# Designing a minibinder against a Prevotella anti-anti-sigma factor

The starting design was a 66-residue minibinder that laid two helices across an anti-anti-sigma factor from an unclassified Prevotella. All structures and binding effects described here were computed rather than measured.

Target sequence, which may be one domain of the protein: MENDFTIRLEGTTLYIYLGYELTSQNAPELQEALQQYRSQNITKMVFDATDLVYISSLGLRVVTYTYRKFGNSPKIEFVNCDKKIHEIFEITGFTNLINFVEDKARKEQSGVTDIKLQRKLNQLHQQQIDYFAANNDVVMYQMKLGQEDDD

Starting binder sequence: SLSPEEEQRAFNRQMKKDNEIELEYLEEIEKELEEEGDDSKETKKFMKFVKNFMALLKVTIKSLEQ

Predicted complex (target, then binder):
Amino acid sequence: MENDFTIRLEGTTLYIYLGYELTSQNAPELQEALQQYRSQNITKMVFDATDLVYISSLGLRVVTYTYRKFGNSPKIEFVNCDKKIHEIFEITGFTNLINFVEDKARKEQSGVTDIKLQRKLNQLHQQQIDYFAANNDVVMYQMKLGQEDDD
Amino acid sequence: SLSPEEEQRAFNRQMKKDNEIELEYLEEIEKELEEEGDDSKETKKFMKFVKNFMALLKVTIKSLEQ
């Protein structure tokens, strides 16, 4: 409840606050809420990631949905994205679809974080990173073998 | 309370489930993009992303089966 997303429309820009985590518990609801804006002229979507500590693969689907299903392919921004969240975006290939922005004033207004919960979410996130990083090495090696005919 | 081993298995099951759901969604997107046949640079870039992410999800799903 306290970590739920919020959505605000200003002009043609949607501002989305993500809270502490984006997972199977809240990502479907966020996707459904965003779907209600598809008929409007949305040119930019700003995801406020200042407090975001964990994003699952189902959370990543929200970005894929936005890029694919909004008719004008709005520009997608992530604000104050944590280094570990950015690493997930890099490993999974999302960095070519979104822009990362720092907002120092917003960062100073970061929400109160339960230290025990934050540490737990960081541990879960590191496990996800470890799985994706190891498997990405396998995928890149396999793709290199399939593309060696260019040499 | 859960042991470390039980916590690891619970994490693996949830991550595998999430990855399977995302893979199915990407498979649908890949099919739609192929049927549309759009050759724009933006669409080709997105299709490459979709295919690379699907490959990662497939390998990761297998690695989570323990």

Binder helix 1 began with F11, N12 and M15 gathered around target Y131. It continued past target S57, L58, R61 and T64, and ended with E32 and E36 forming salt bridges to target R68. Helix 2 ran back alongside it. Its F46, F49 and F53 covered a largely nonpolar target patch that included Y67, F94 and L97, while its later residues followed the target surface from Y131 to M143.

Each new design was made from, and compared with, the best one so far, called the working design.

## Design 1: Y25D

Y25D left predicted affinity essentially unchanged. The tyrosine, on binder helix 1, had rested against target R61 and T64. Aspartate no longer reached T64 but formed a salt bridge with R61, and binder E22 gained a hydrogen bond to the R61 backbone. The new polar contacts may have offset the lost ring surface. The starting sequence remained the working design.

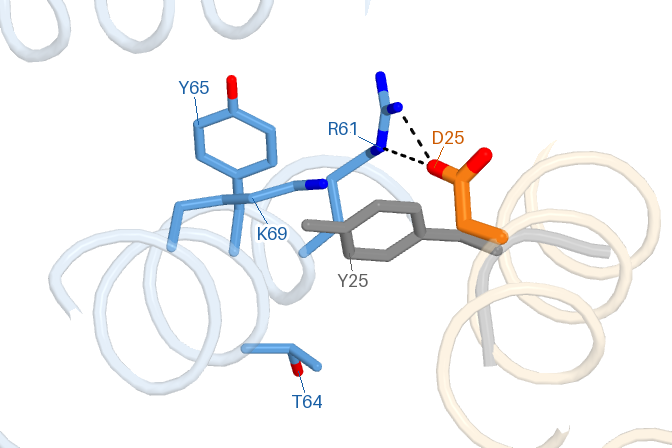
Y25D beside target R61, T64, Y65 and K69, with the old side chain in gray, the new one in orange and target residues in blue. Throughout, dashed lines are the polar contacts of just the one model drawn; the discussion ignores those that don't recur across predictions.

## Design 2: N19S and Y25F

With N19S and Y25F together, predicted affinity was much higher. Serine preserved the hydrogen bond that asparagine had made to target S57. Phenylalanine kept the contacts with target R61 and T64 and extended them to Y65 and K69, while binder E22 gained a hydrogen bond to T64.

Arginine and lysine carry their charges on hydrocarbon stems, which can offer a nonpolar surface to an aromatic ring. That may have suited F25, although this design alone could not separate the two mutations. Both were carried into the working design.

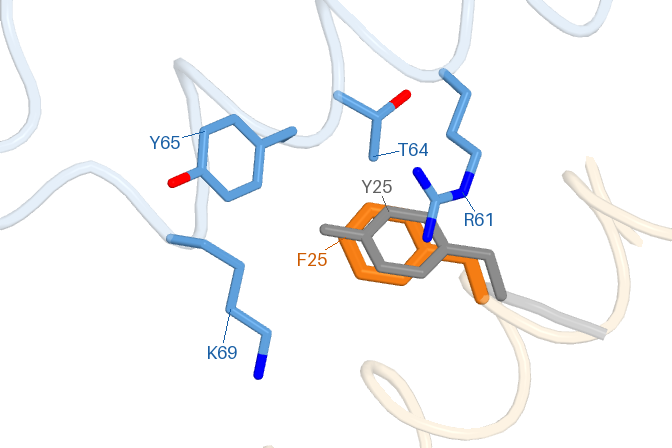
Y25F with target R61, T64, Y65 and K69.

## Design 3: S19L and E22K

The pair S19L and E22K was computed to be strongly unfavorable. Binder S19 had hydrogen-bonded to target S57, and E22 had lain against target R61 while bonding to T64. The variant could not be placed reliably on the target, so its contacts were unknown. Leucine has no side-chain hydrogen-bonding group, and lysine would bring a positive charge close to R61; either could have contributed. Neither was kept.

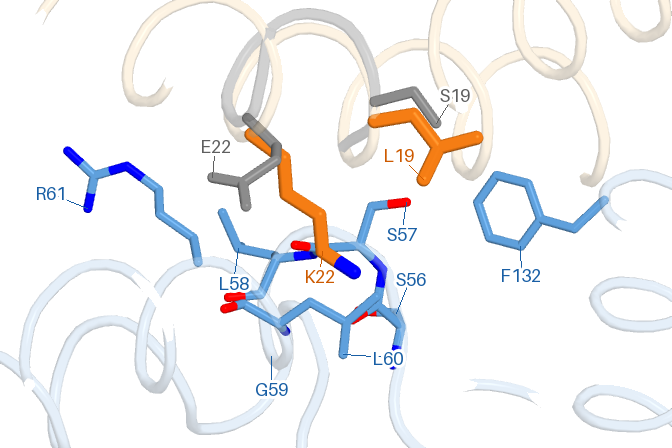
E22K and S19L, laid onto the earlier design's pose, with target S56, S57, L58, G59, L60, R61 and F132.

## Design 4: S19A and L64A

Predicted affinity was much lower after S19A and L64A. Alanine at binder position 19 only grazed target S57, having no hydroxyl to bond with it. On helix 2, L64 had leaned against target Y131, whereas A64 offered just a backbone hydrogen bond. The hydrogen bonds from binder N12 to target Y131 and from binder E22 to target T64 also disappeared. Each truncation removed a side-chain interaction, but their separate costs were unresolved, and both were discarded.

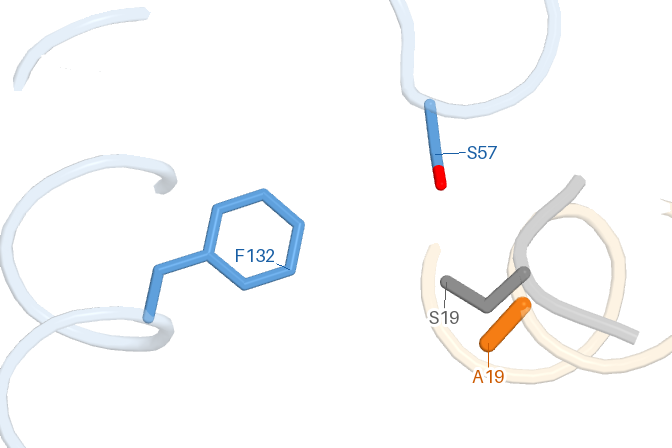
S19A with target S57 and F132.

## Design 5: F25Y

Restoring tyrosine with F25Y was computed to be highly unfavorable. The ring still met target R61, T64 and Y65 but lost K69, and binder S19 lost its hydrogen bond to target S57. Because serine stayed at position 19, this comparison suggested that phenylalanine had been important to the gain in design 2. In this background, the extra hydroxyl may have altered how the ring settled. The working design kept F25.

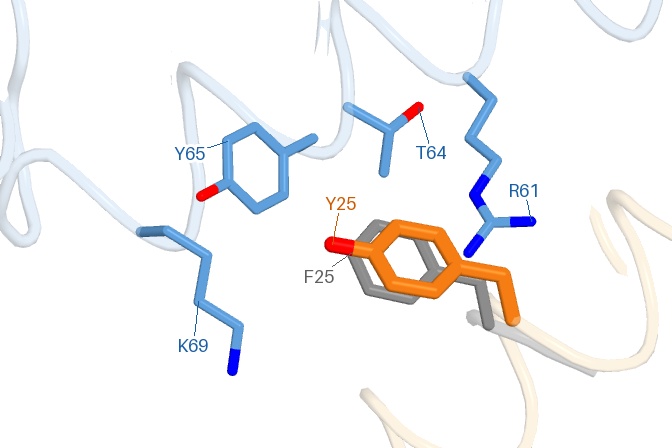
F25Y with target R61, T64, Y65 and K69.

## Design 6: L33D

L33D gave a much lower predicted affinity. Leucine, late in binder helix 1, had lain against target R68. Aspartate hardly reached that arginine and formed no salt bridge, despite its complementary charge. Binder F25 also lost target K69, and binder L56 and L57 lost target I91 and F132, respectively.

With binder E32 and E36 already pairing with R68, nonpolar cover was probably more useful here than another carboxylate. Leucine was retained.

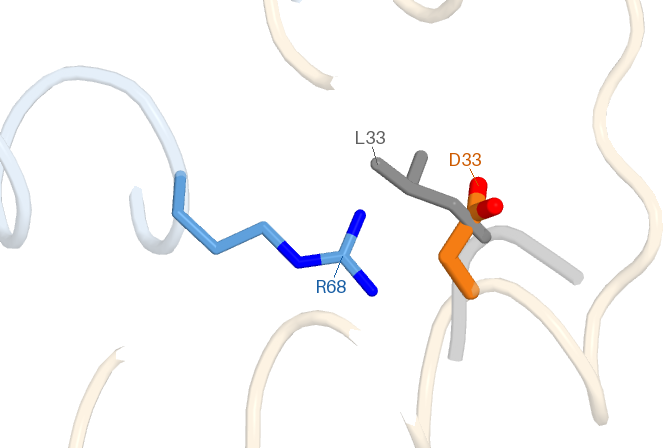
L33D beside target R68.

## Design 7: E22Y

For E22Y, predicted affinity was higher. Glutamate had contacted target R61 and hydrogen-bonded to T64. Tyrosine preserved both interactions and spread its ring across target S57, L60 and T64 as well. Elsewhere, binder F53 gained contact with target L60, and binder E7 formed a salt bridge with target K120.

The likely advantage was that tyrosine covered more surface while still providing a hydrogen-bonding group. E22Y joined N19S and Y25F in the working design.

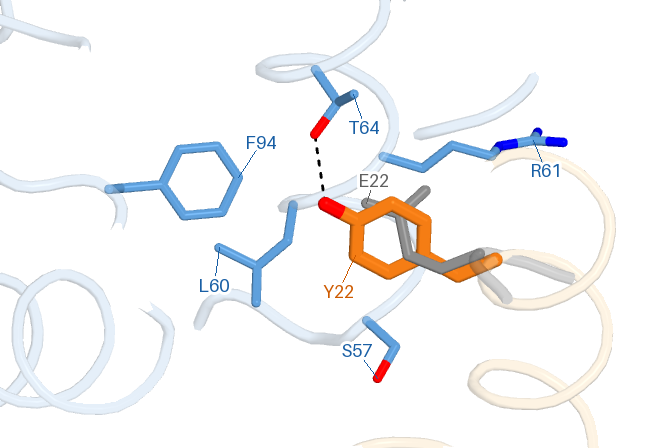
E22Y with target S57, L60, R61, T64 and F94.

## Design 8: N12L

N12L was computed to be roughly neutral. Asparagine, early in binder helix 1, had both touched and hydrogen-bonded to target Y131; leucine kept only the packing. Neighboring binder F11 gave up target Q128 and Y131 and met Y54 instead. The hydrogen bond therefore appeared dispensable when a similarly sized side chain maintained contact. With no clear gain, N12 stayed.

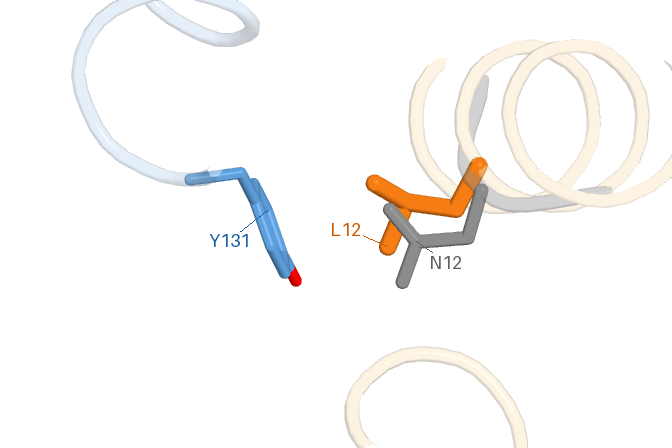
N12L beside target Y131.

## Design 9: F25Q and S63I

Combining F25Q with S63I lowered predicted affinity sharply. Of the target surface that phenylalanine had covered, from R61 to K69, glutamine retained only R61. On binder helix 2, isoleucine replaced the serine's hydrogen bond to target N135 with a contact to Y131. The loss could have come from the missing ring, the missing hydrogen bond or both. The working design was unchanged.

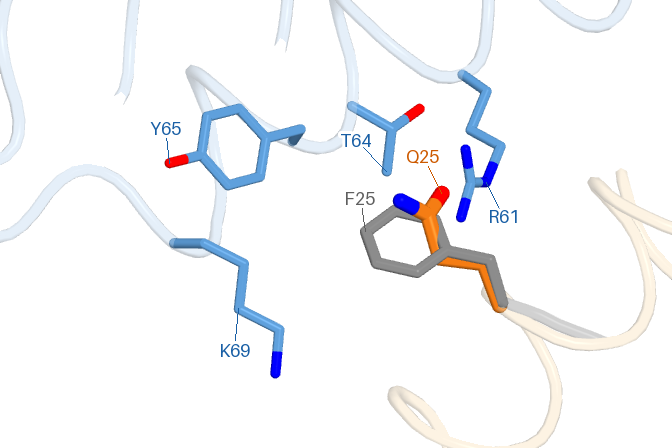
F25Q with target R61, T64, Y65 and K69.

## Design 10: Y22W

Y22W was computed to be very unfavorable. Tyrosine had fitted among target S57, L60, R61 and T64, hydrogen-bonding to the last. With tryptophan, the model found no dependable binding arrangement, leaving no new contacts to interpret. The wider indole may have been too bulky or unable to reproduce the hydrogen bond, so aromatic character alone seemed insufficient. Y22 was kept.

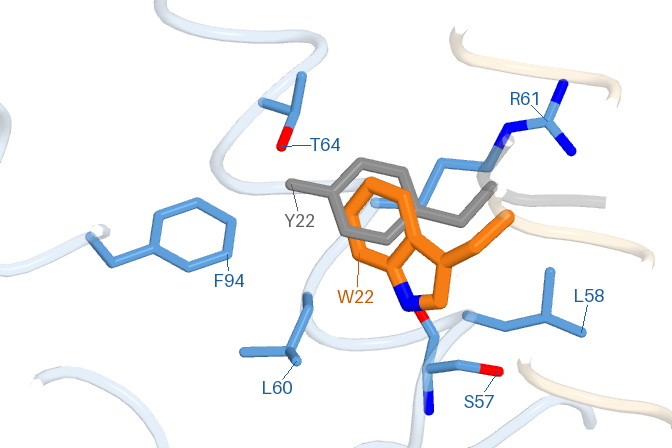
Y22W with target S57, L58, L60, R61, T64 and F94.

## Design 11: F25D and F49W

Predicted affinity was lower with F25D and F49W. Aspartate again formed a salt bridge with target R61, but gave up the ring's contacts with T64, Y65 and K69. On binder helix 2, tryptophan kept the contacts with target G93, F94 and L97 and added hydrogen bonds to the backbone of T92 and G93. Nearby, binder F53 lost target L60 and F94.

The added polar interactions apparently did not repay the lost packing, although neither mutation was isolated. Both were set aside.

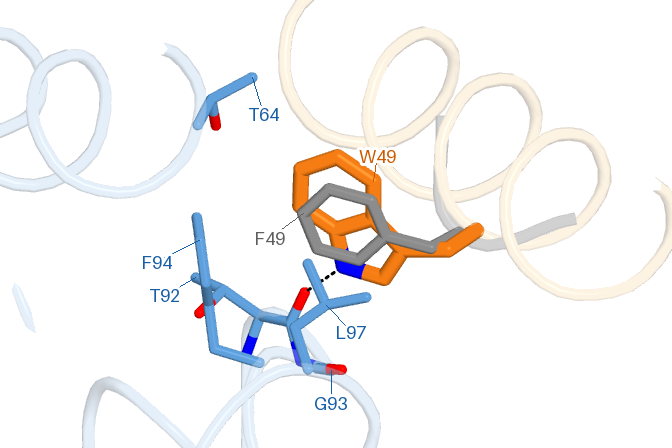
F49W with target T64, T92, G93, F94 and L97.

## Design 12: E32D and F53Y

E32D with F53Y was computed to be strongly unfavorable. Binder E32 had formed salt bridges with target R68 and K69; aspartate, one methylene shorter, only brushed R68. Tyrosine at binder position 53 kept target T92 and F94 but lost L60, and binder F25 lost target K69. Insufficient reach and a hydroxyl in a nonpolar patch were both plausible causes. Neither mutation was adopted.

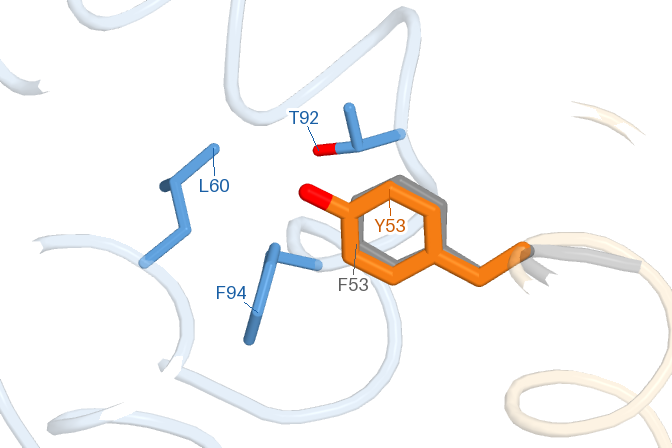
F53Y with target L60, T92 and F94.

## Design 13: L64F

After L64F, predicted affinity was much lower. Both side chains, near the end of binder helix 2, rested against target Y131, so the local contact did not explain the result. Farther away, the binder lost the salt bridge from E7 to target K120, the hydrogen bond from S19 to target S57 and the contact from F53 to target L60. The larger ring may have shifted the binder's seating. L64 remained.

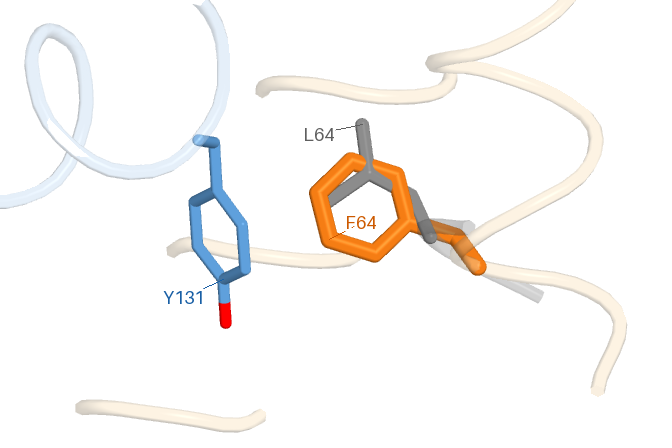
L64F beside target Y131.

## Design 14: F11H and L64Y

Together, F11H and L64Y produced a large drop in predicted affinity. Binder F11 had lain along target L124, Q127, Q128 and Y131, with binder L64 also meeting Y131. Neither replacement maintained a stable target contact. Binder N12 lost Y131 too, and the salt bridge from binder E7 disappeared. The more polar rings seemed to loosen this whole end of the interface, though their individual effects were unknown. Both were rejected.

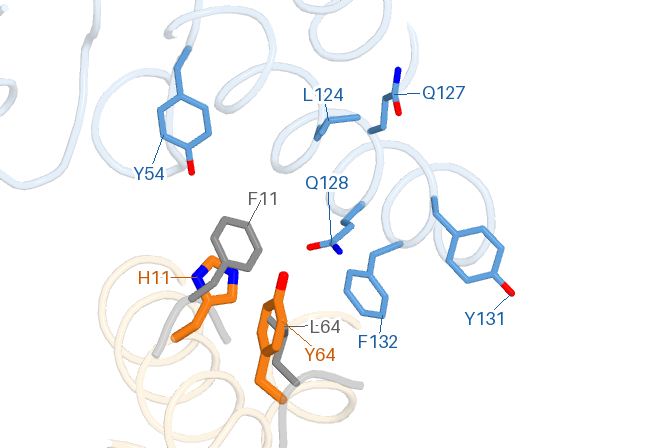
F11H and L64Y with target Y54, L124, Q127, Q128, Y131 and F132.

## Design 15: F53W and V59G

The helix 2 mutations F53W and V59G were computed to be unfavorable. Tryptophan retained target L60, T92 and F94 and added F132. Valine had covered target N135, V138 and V139, whereas glycine scarcely met N135. Binder F11 and N12 also lost target Y131. Glycine removes packing and tends to destabilize helices, which may have contributed, but the tryptophan's own effect was unresolved. The working design kept F53 and V59.

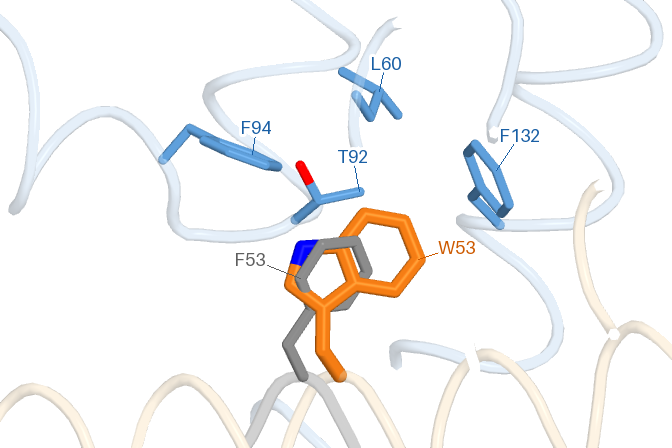
F53W with target L60, T92, F94 and F132.

## Design 16: F25Y and E36Q

With F25Y and E36Q, predicted affinity was about the same. Tyrosine again kept target R61, T64 and Y65 while losing K69. Neutral glutamine at the end of binder helix 1 gave up the salt bridge to target R68 and made only marginal contact.

The contacts did not explain why F25Y was tolerated here when it had been so costly in design 5. Either Y22, now present, or Q36 may have changed its effect. Neither mutation was carried forward.

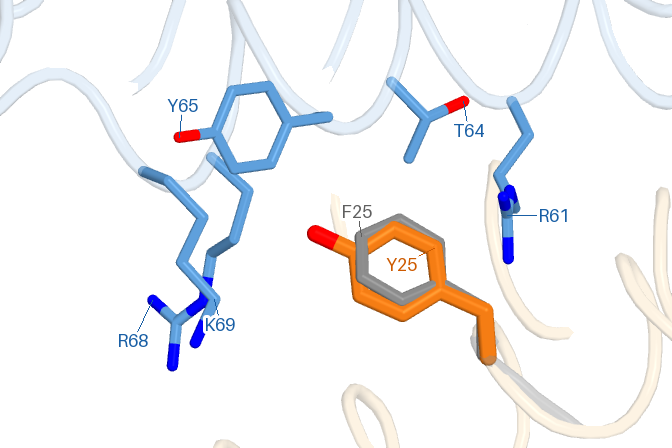
F25Y with target R61, T64, Y65, R68 and K69.

## The final design

Design 7 was the best overall, carrying N19S, E22Y and Y25F, all on helix 1. Its predicted affinity was much higher than that of the starting design, and its interface was modelled with confidence.

Final binder sequence: SLSPEEEQRAFNRQMKKDSEIYLEFLEEIEKELEEEGDDSKETKKFMKFVKNFMALLKVTIKSLEQ

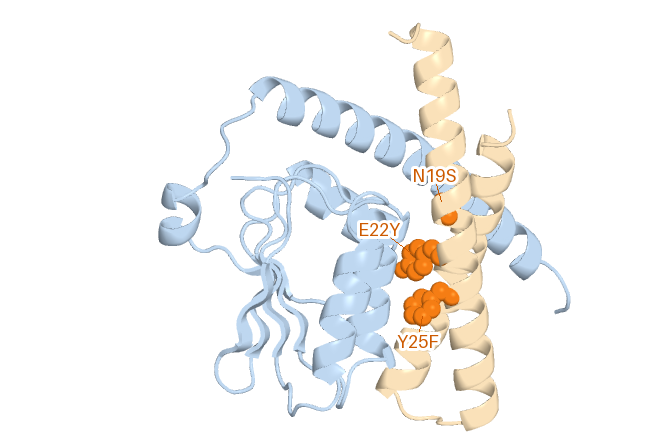
The final complex, with the target in pale blue, the binder in pale orange and side chains that differ from the start as orange spheres.

## What the predictions favor

Along the target surface from S57 to K69, the predictions favored tyrosine at binder position 22, combining coverage with a hydrogen bond to target T64, and phenylalanine at position 25, reaching from target R61 to K69. Tryptophan at 22 was strongly disfavored, while the cost of tyrosine at 25 depended on the surrounding sequence. A small polar residue at 19 suited target S57, although it was only changed alongside other positions.

Around target R68, the favored binder offered leucine at 33 and a long acidic side chain at 32; the charge at 36 appeared less important. Near target Y131, it offered phenylalanine at 11 and leucine at 64, with either asparagine or leucine tolerated at 12. On helix 2, the best design kept F49 and F53 against the target F94 patch, and V59 and S63 beside target N135. Support for positions 11, 32, 36, 49, 53, 59 and 63 came only from paired mutations.

The clearest substitutions to avoid were an oversized ring at binder position 22 or 64 and aspartate in place of the leucine at 33. Even beside the target's positive charges, the predictions generally favored well-fitted nonpolar surface over an added acid.